A minibinder against a Microcella sugar epimerase

The target, a sugar epimerase from Microcella or possibly one domain of it: MFAAGAGEGSGAERKLTLDRDGAILLADAAVQAGVRRYVMVSARRADTFDPDSDDVFQVYLRAKSEADAAVRAHDDLDWTIVRPGGLTNDEGTGRVQVGDDVFGTIPRADVAAVLYALLVTGRGVGAQFELVSGDTPIAEAVAGL

The starting binder, 73 residues long: QYVLRRFIVDSEEEFVNLIADILDDVDEDDPDATLTIIFRRADNEEPIPLYGPFSVEIILNGDRFVIDYRRPQ

Predicted starting complex, target first:
Amino acid sequence: MFAAGAGEGSGAERKLTLDRDGAILLADAAVQAGVRRYVMVSARRADTFDPDSDDVFQVYLRAKSEADAAVRAHDDLDWTIVRPGGLTNDEGTGRVQVGDDVFGTIPRADVAAVLYALLVTGRGVGAQFELVSGDTPIAEAVAGL
Amino acid sequence: QYVLRRFIVDSEEEFVNLIADILDDVDEDDPDATLTIIFRRADNEEPIPLYGPFSVEIILNGDRFVIDYRRPQ
């Protein structure tokens, strides 16, 4: 069952507002606290939403896409946005794929290693990327950001 | 409101494992699940230390975690 138009659906518009406003509030709070480096793990494929769909999941993807845009608009943060694929509990491989339109899964351990590398190298400021398992060593993938 | 769990780690392995454990708490079926990692400097010095010490604040679904990486190299 699809509801056409804005303002309908079982809380889809409320969720869009809450997620987007929440991201704005958190980013603003980080700035007020003197934070510069701001790494956010976001939803994979958030920019792939169908703007013509009233499906709740598509509205959710749009909300995440708009939340990411709000963080990207912050010139007062050294932001990075990571969009991992489906998280798994497999052992980390130390090898990933970074891109704009990648599909797949990734062990939580490899996401954690990427986040660590971003923090200690300072790479990735001003970058948004999707992240899945692949063939590139994490250090090389992060160095290429 | 404010939920403080503070962890102290002194190696890269402990840091990475702790982040992986926190990511394990992410419920992929929950569309509201968001993990934000905020790197917080241990002080206001420049440049930012590459290998510590530093503090990281993590926000997951409104819960706040703090990791202090205190091992200078």

The site combines a helical face with an exposed strand. The binder's first helix lies against the target's Arg108, Val111, Ala112, Ala113, Tyr116 and Leu119, while its second strand pairs, backbone to backbone, with the target's Arg37, Val39 and Val41. A nearby binder loop reaches the target's Lys15 and Tyr60.

Every structure and outcome here is computed, and no binding has been measured. Each candidate is compared with the parent sequence, meaning the best design up to that point.

1. In a word, the prediction for Tyr51Thr is better. Neither side chain at this loop position holds a steady contact with the target, but nearby the binder's Ile48 now rests on target Gly122, and its Leu50 gains a backbone hydrogen bond to target Val120. The smaller, branched threonine may let the loop settle differently. The swap is carried forward.

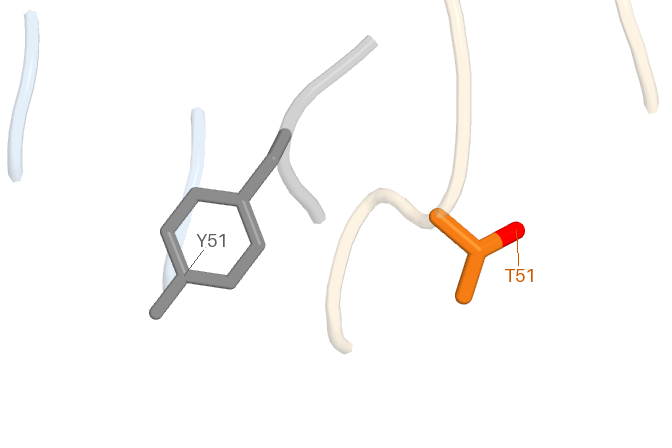
Tyr51Thr, with the old side chain gray and the new one orange; target residues, blue in these close-ups, are too distant to appear. Throughout, dashed lines are the polar contacts of just the one model drawn; the text counts only contacts that most of the models share.

2. Relative to the parent sequence, Asp30Tyr gives an equivalent predicted binder. Neither residue engages the target from this loop, so the ring has no evident partner. Elsewhere, binder Tyr69 gains contact with target Tyr116, while binder Leu50 stops packing against target Val120. The swap is dropped.

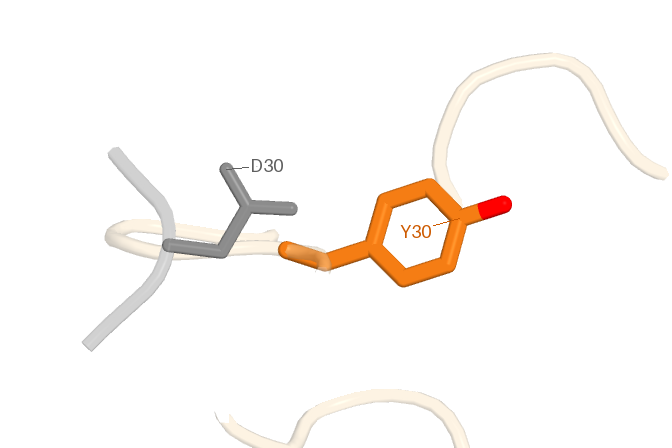
Asp30Tyr, with no target residue near enough to be drawn.

3. Glu12Arg, Leu35Glu and Ile48Phe together make no difference to predicted complex formation. Arginine lies against target Tyr116 as glutamate does, despite the reversed charge. Glu35 keeps the backbone bond to target Val41 but loses the side-chain packing, and Phe48 exchanges target Gly122 for target Ala33 and Val35. Individual gains and losses could cancel. None is kept.

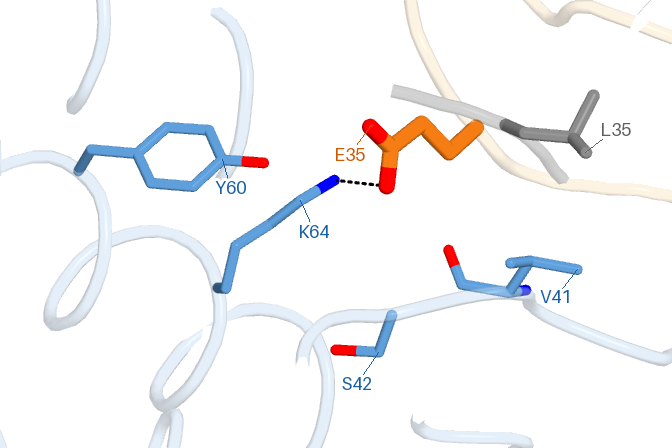
Leu35Glu beside target Val41, Ser42, Tyr60 and Lys64.

4. For Pro31Val, Leu35Val and Pro49Tyr combined, the computed verdict is worse. The binder shifts, and Val31 only grazes target Tyr60, against which the proline sits. Position 35 retains both its backbone bond and its packing with target Val41, while position 49 loses a faint touch on target Val120. Removing two prolines may loosen the loops, but no swap can be singled out. All are discarded.

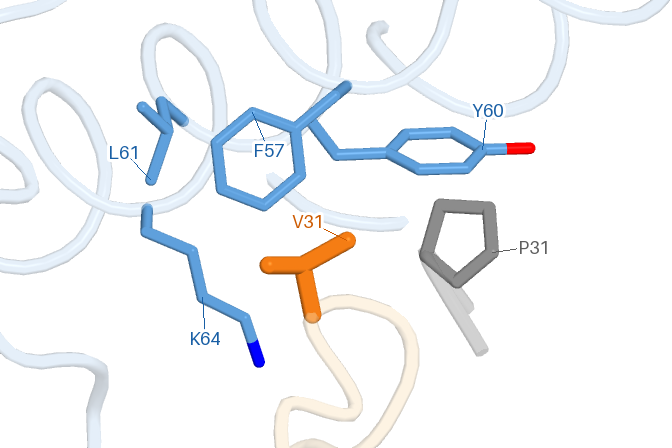
Pro31Val near target Phe57, Tyr60, Leu61 and Lys64.

5. Val16Thr leaves the binder's expected affinity about equal to that of the parent sequence. Threonine, similar in shape to valine, still meets target Ala112 and Tyr116, though no longer Ala113. This helix position seems to tolerate a hydroxyl when size is preserved. Valine stays.

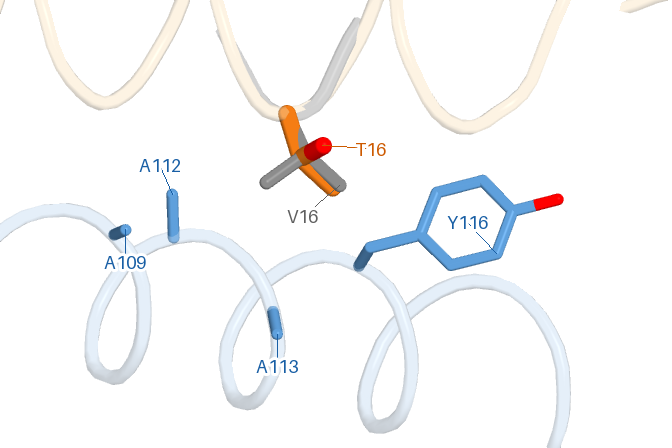
Val16Thr facing target Ala109, Ala112, Ala113 and Tyr116.

6. Tyr69Trp brings a loss in predicted complex formation. The tyrosine, on the binder's fourth strand, just brushes target Tyr116, and tryptophan finds no steady contact, although binder Arg40 now reaches target Val35. These small changes do not explain the decline. The swap is rejected.

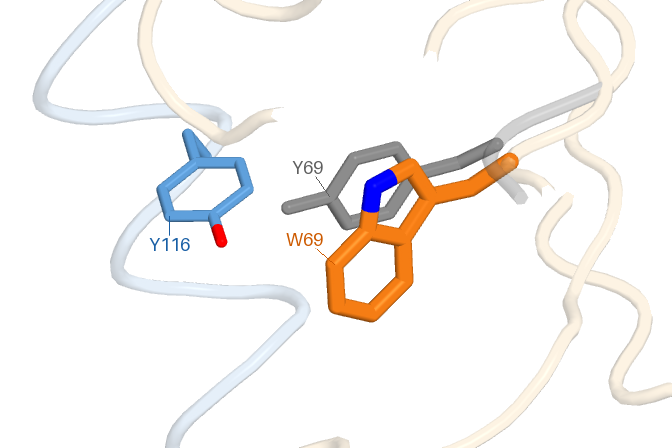
Tyr69Trp with target Tyr116.

7. Summed up in a word, Leu23Arg is predicted to be worse. Leucine covers target Arg108, Val111 and Ala112, whereas arginine keeps Arg108, leaves the two nonpolar residues and reaches target Leu87. The binder's Ile37 and Phe39 also lose packing, despite a new hydrogen bond from its Asp24 to target Asn89. A positive charge probably suits neither the nonpolar patch nor the neighbouring arginine. Leucine stays.

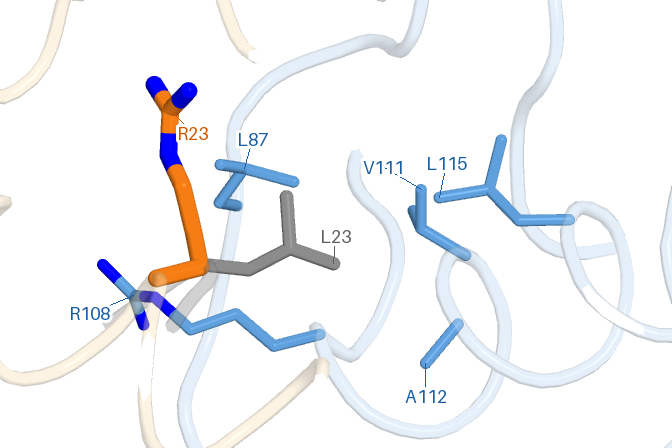
Leu23Arg among target Leu87, Arg108, Val111, Ala112 and Leu115.

8. Compared with the parent sequence, Ala20Ser makes an equivalent binder in the prediction. Alanine rests on target Arg108, while serine only skims that residue and target Ala109 and Ala112. Binder Ile48 also leaves target Gly122. Either small side chain appears to fit, and alanine is retained.

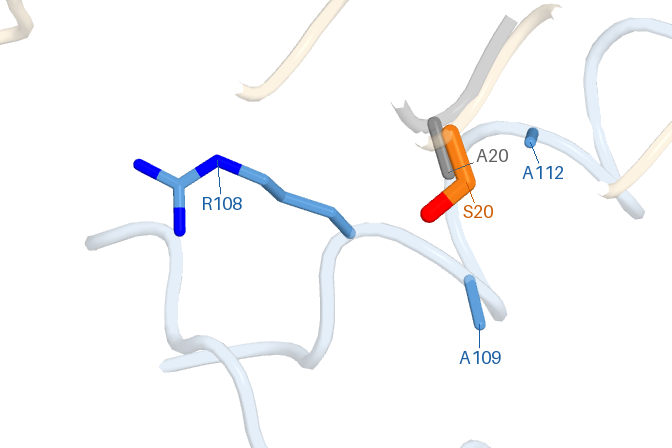
Ala20Ser opposite target Arg108, Ala109 and Ala112.

9. Leu35Met has no appreciable consequence for predicted association. Leucine both packs against target Val41 and bonds to its backbone; methionine keeps only a light touch, and binder Ile37 stops packing against target Val39. This end of the strand pairing appears forgiving. The swap is not adopted.

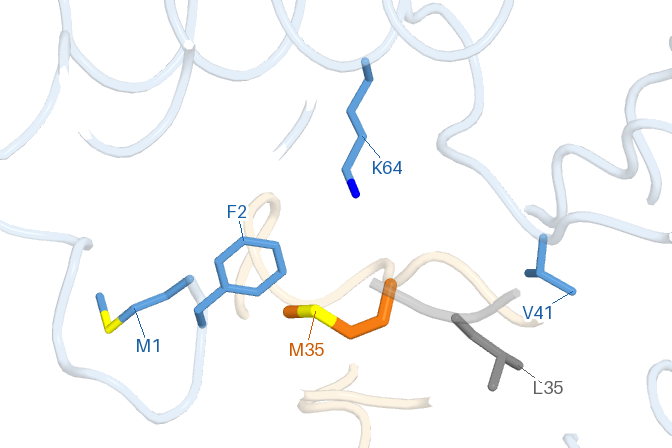
Leu35Met near target Met1, Phe2, Val41 and Lys64.

10. The one-word forecast for Ile19Met is neutral. Isoleucine sits on target Ala112, and the longer methionine extends to target Leu115 as well. Its flexibility may offset the added nonpolar contact. Isoleucine stays.

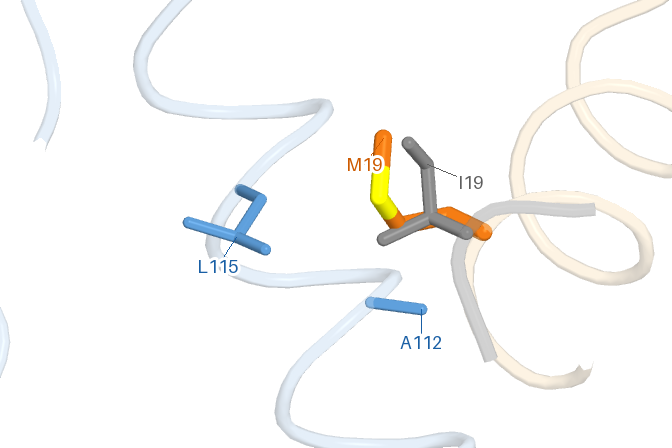
Ile19Met with target Ala112 and Leu115.

11. Asp30Met yields a binder predicted to match the parent sequence. Like aspartate and tyrosine, methionine has no lasting target contact here. Gains elsewhere, including a backbone hydrogen bond from binder Val26 to target Arg108, come with lost packing at binder Ile37 and Ile48. The swap is set aside.

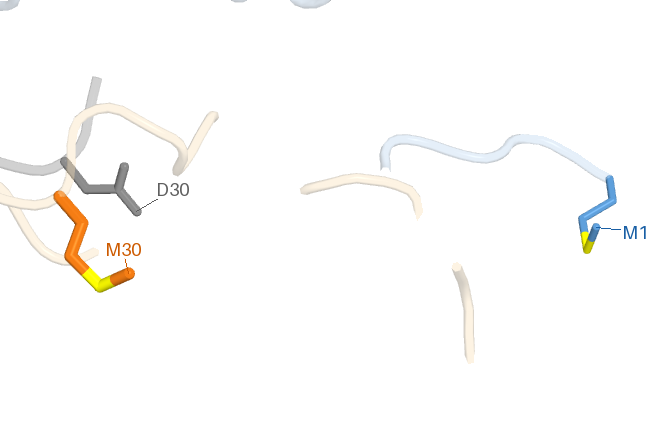
Asp30Met near target Met1.

12. The computed effect of Glu28Leu on complex formation is negligible. Glutamate scarcely reaches target Leu87, whereas leucine nestles against target Val41, Pro84 and Leu87 and forms a backbone hydrogen bond with target Tyr60. The contacts do not explain why this richer interface brings no benefit. Glutamate stays.

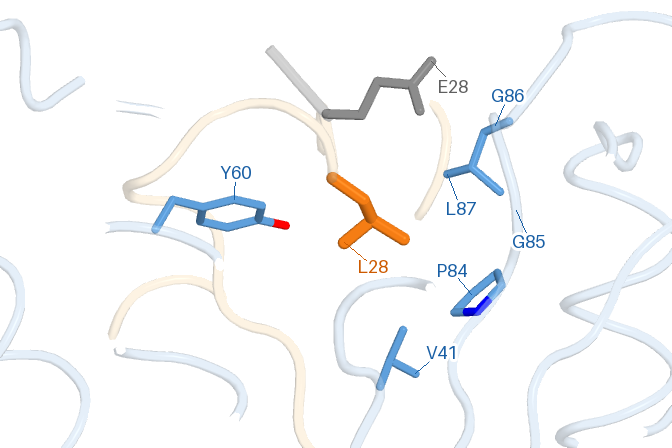
Glu28Leu beside target Val41, Tyr60, Pro84 and Leu87.

13. Put briefly, Phe15Thr is predicted to be far worse. The phenyl ring spans target Tyr116 and Leu119, but threonine reaches only Tyr116. The binder's loop also loses the contacts with target Gly122 and Val120 gained in the first candidate. The large hydrophobic ring probably anchors the helix and supports nearby packing. Phenylalanine stays.

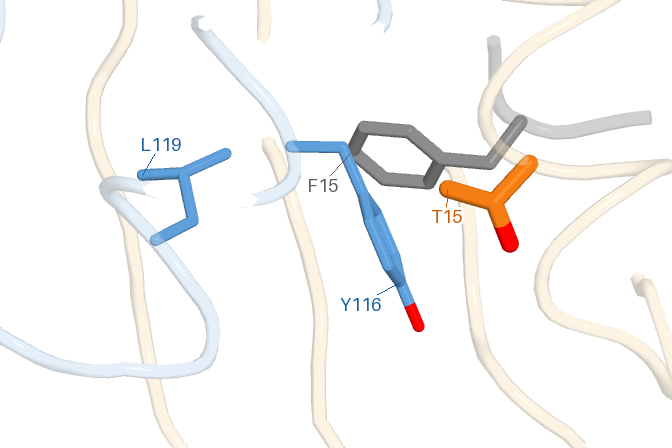
Phe15Thr facing target Tyr116 and Leu119.

14. Relative to the parent sequence, Val16Trp makes a far poorer predicted binder. Valine fits against target Ala112, Ala113 and Tyr116; with tryptophan, the binder cannot be placed reliably. Since threonine is tolerated, the likely cause is bulk, as the target's alanines let the helices approach too closely for an indole ring. The swap is rejected.

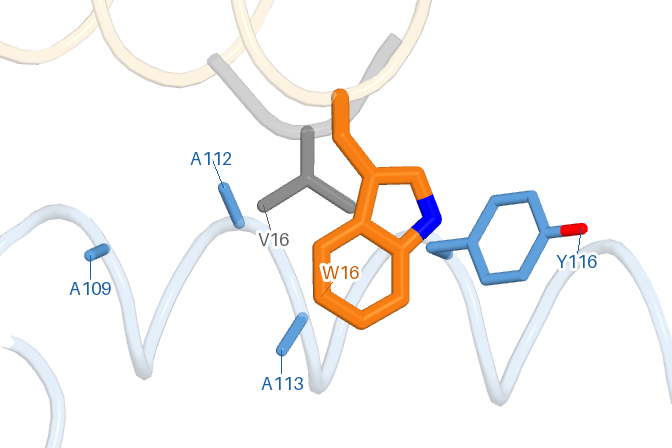
Val16Trp with target Ala109, Ala112, Ala113 and Tyr116.

15. Asp32Phe, Ile37Met and Arg41Phe together bring a large gain in predicted complex formation. Asp32 forms a salt bridge with target Lys15 but lies near the like-charged target Asp19; Phe32 instead packs against target Tyr60 and makes a backbone hydrogen bond with target Lys64. Met37 preserves isoleucine's contacts with target Val39 and Leu115, and position 41 has no steady contact before or after.

The binder shifts, its Thr34 bonding to target Asp19 and its Thr36 moving from target Leu26 to Ala23, while its Val16 and Leu35 give up some packing. Relief of charge repulsion and the new aromatic contact are plausible causes, but no swap is tested alone. All three are carried forward.

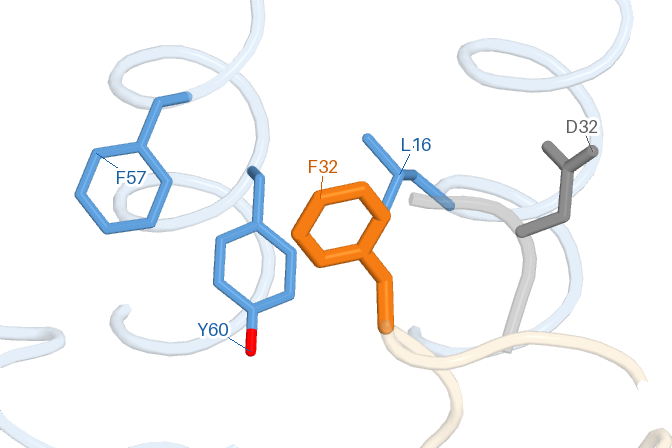
Asp32Phe near target Leu16, Phe57 and Tyr60.

16. For Phe15His, Leu23Tyr and Leu35Tyr combined, the computed verdict is far worse. In the parent sequence, Phe15 covers target Tyr116 and Leu119, Leu23 meets target Arg108 and Val111, and Leu35 pairs with the backbone of target Val41. The candidate has no dependable placement. Positions 15 and 23 are suspects, given their earlier sensitivity, though the blame cannot be divided. None is kept.

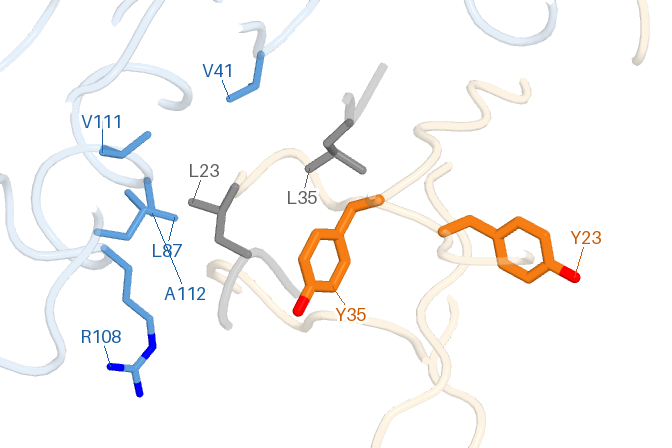
Leu35Tyr and Leu23Tyr laid onto the parent's pose, with target Val41, Leu87, Arg108, Val111 and Ala112.

The best design overall is candidate 15, which carries Tyr51Thr, Asp32Phe, Ile37Met and Arg41Phe. It is predicted to bind far better than the starting design, with a confidently modelled interface. In its shifted pose, binder Thr51 hydrogen-bonds to the backbone of target Gly22 and Leu26.

The final sequence: QYVLRRFIVDSEEEFVNLIADILDDVDEDDPFATLTMIFRFADNEEPIPLTGPFSVEIILNGDRFVIDYRRPQ

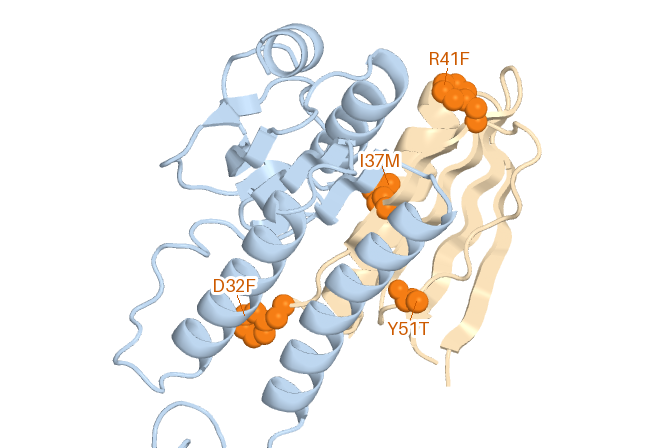
The final complex, with the target pale blue, the binder pale orange and the side chains that differ from the start as orange spheres.

Against this target, the predictions favor a closely fitted helix beside a paired strand. The binder's helix does best with a large hydrophobic ring at position 15 over target Tyr116 and Leu119, a compact side chain at 16 against the target's alanines, and leucine at 23 beside target Arg108 and Val111. Strand positions 35, 37 and 39 supply backbone bonds, with nonpolar side chains at 37 and 39 covering target Leu115 and Leu119. In the loops, the predictions favor threonine over tyrosine at 51 and, as part of a combined change, phenylalanine at 32 against target Tyr60. They argue against a small polar residue at 15, bulk at 16, arginine at 23 and tryptophan at 69, and show no reward for added hydrophobic contact at 19 or 28.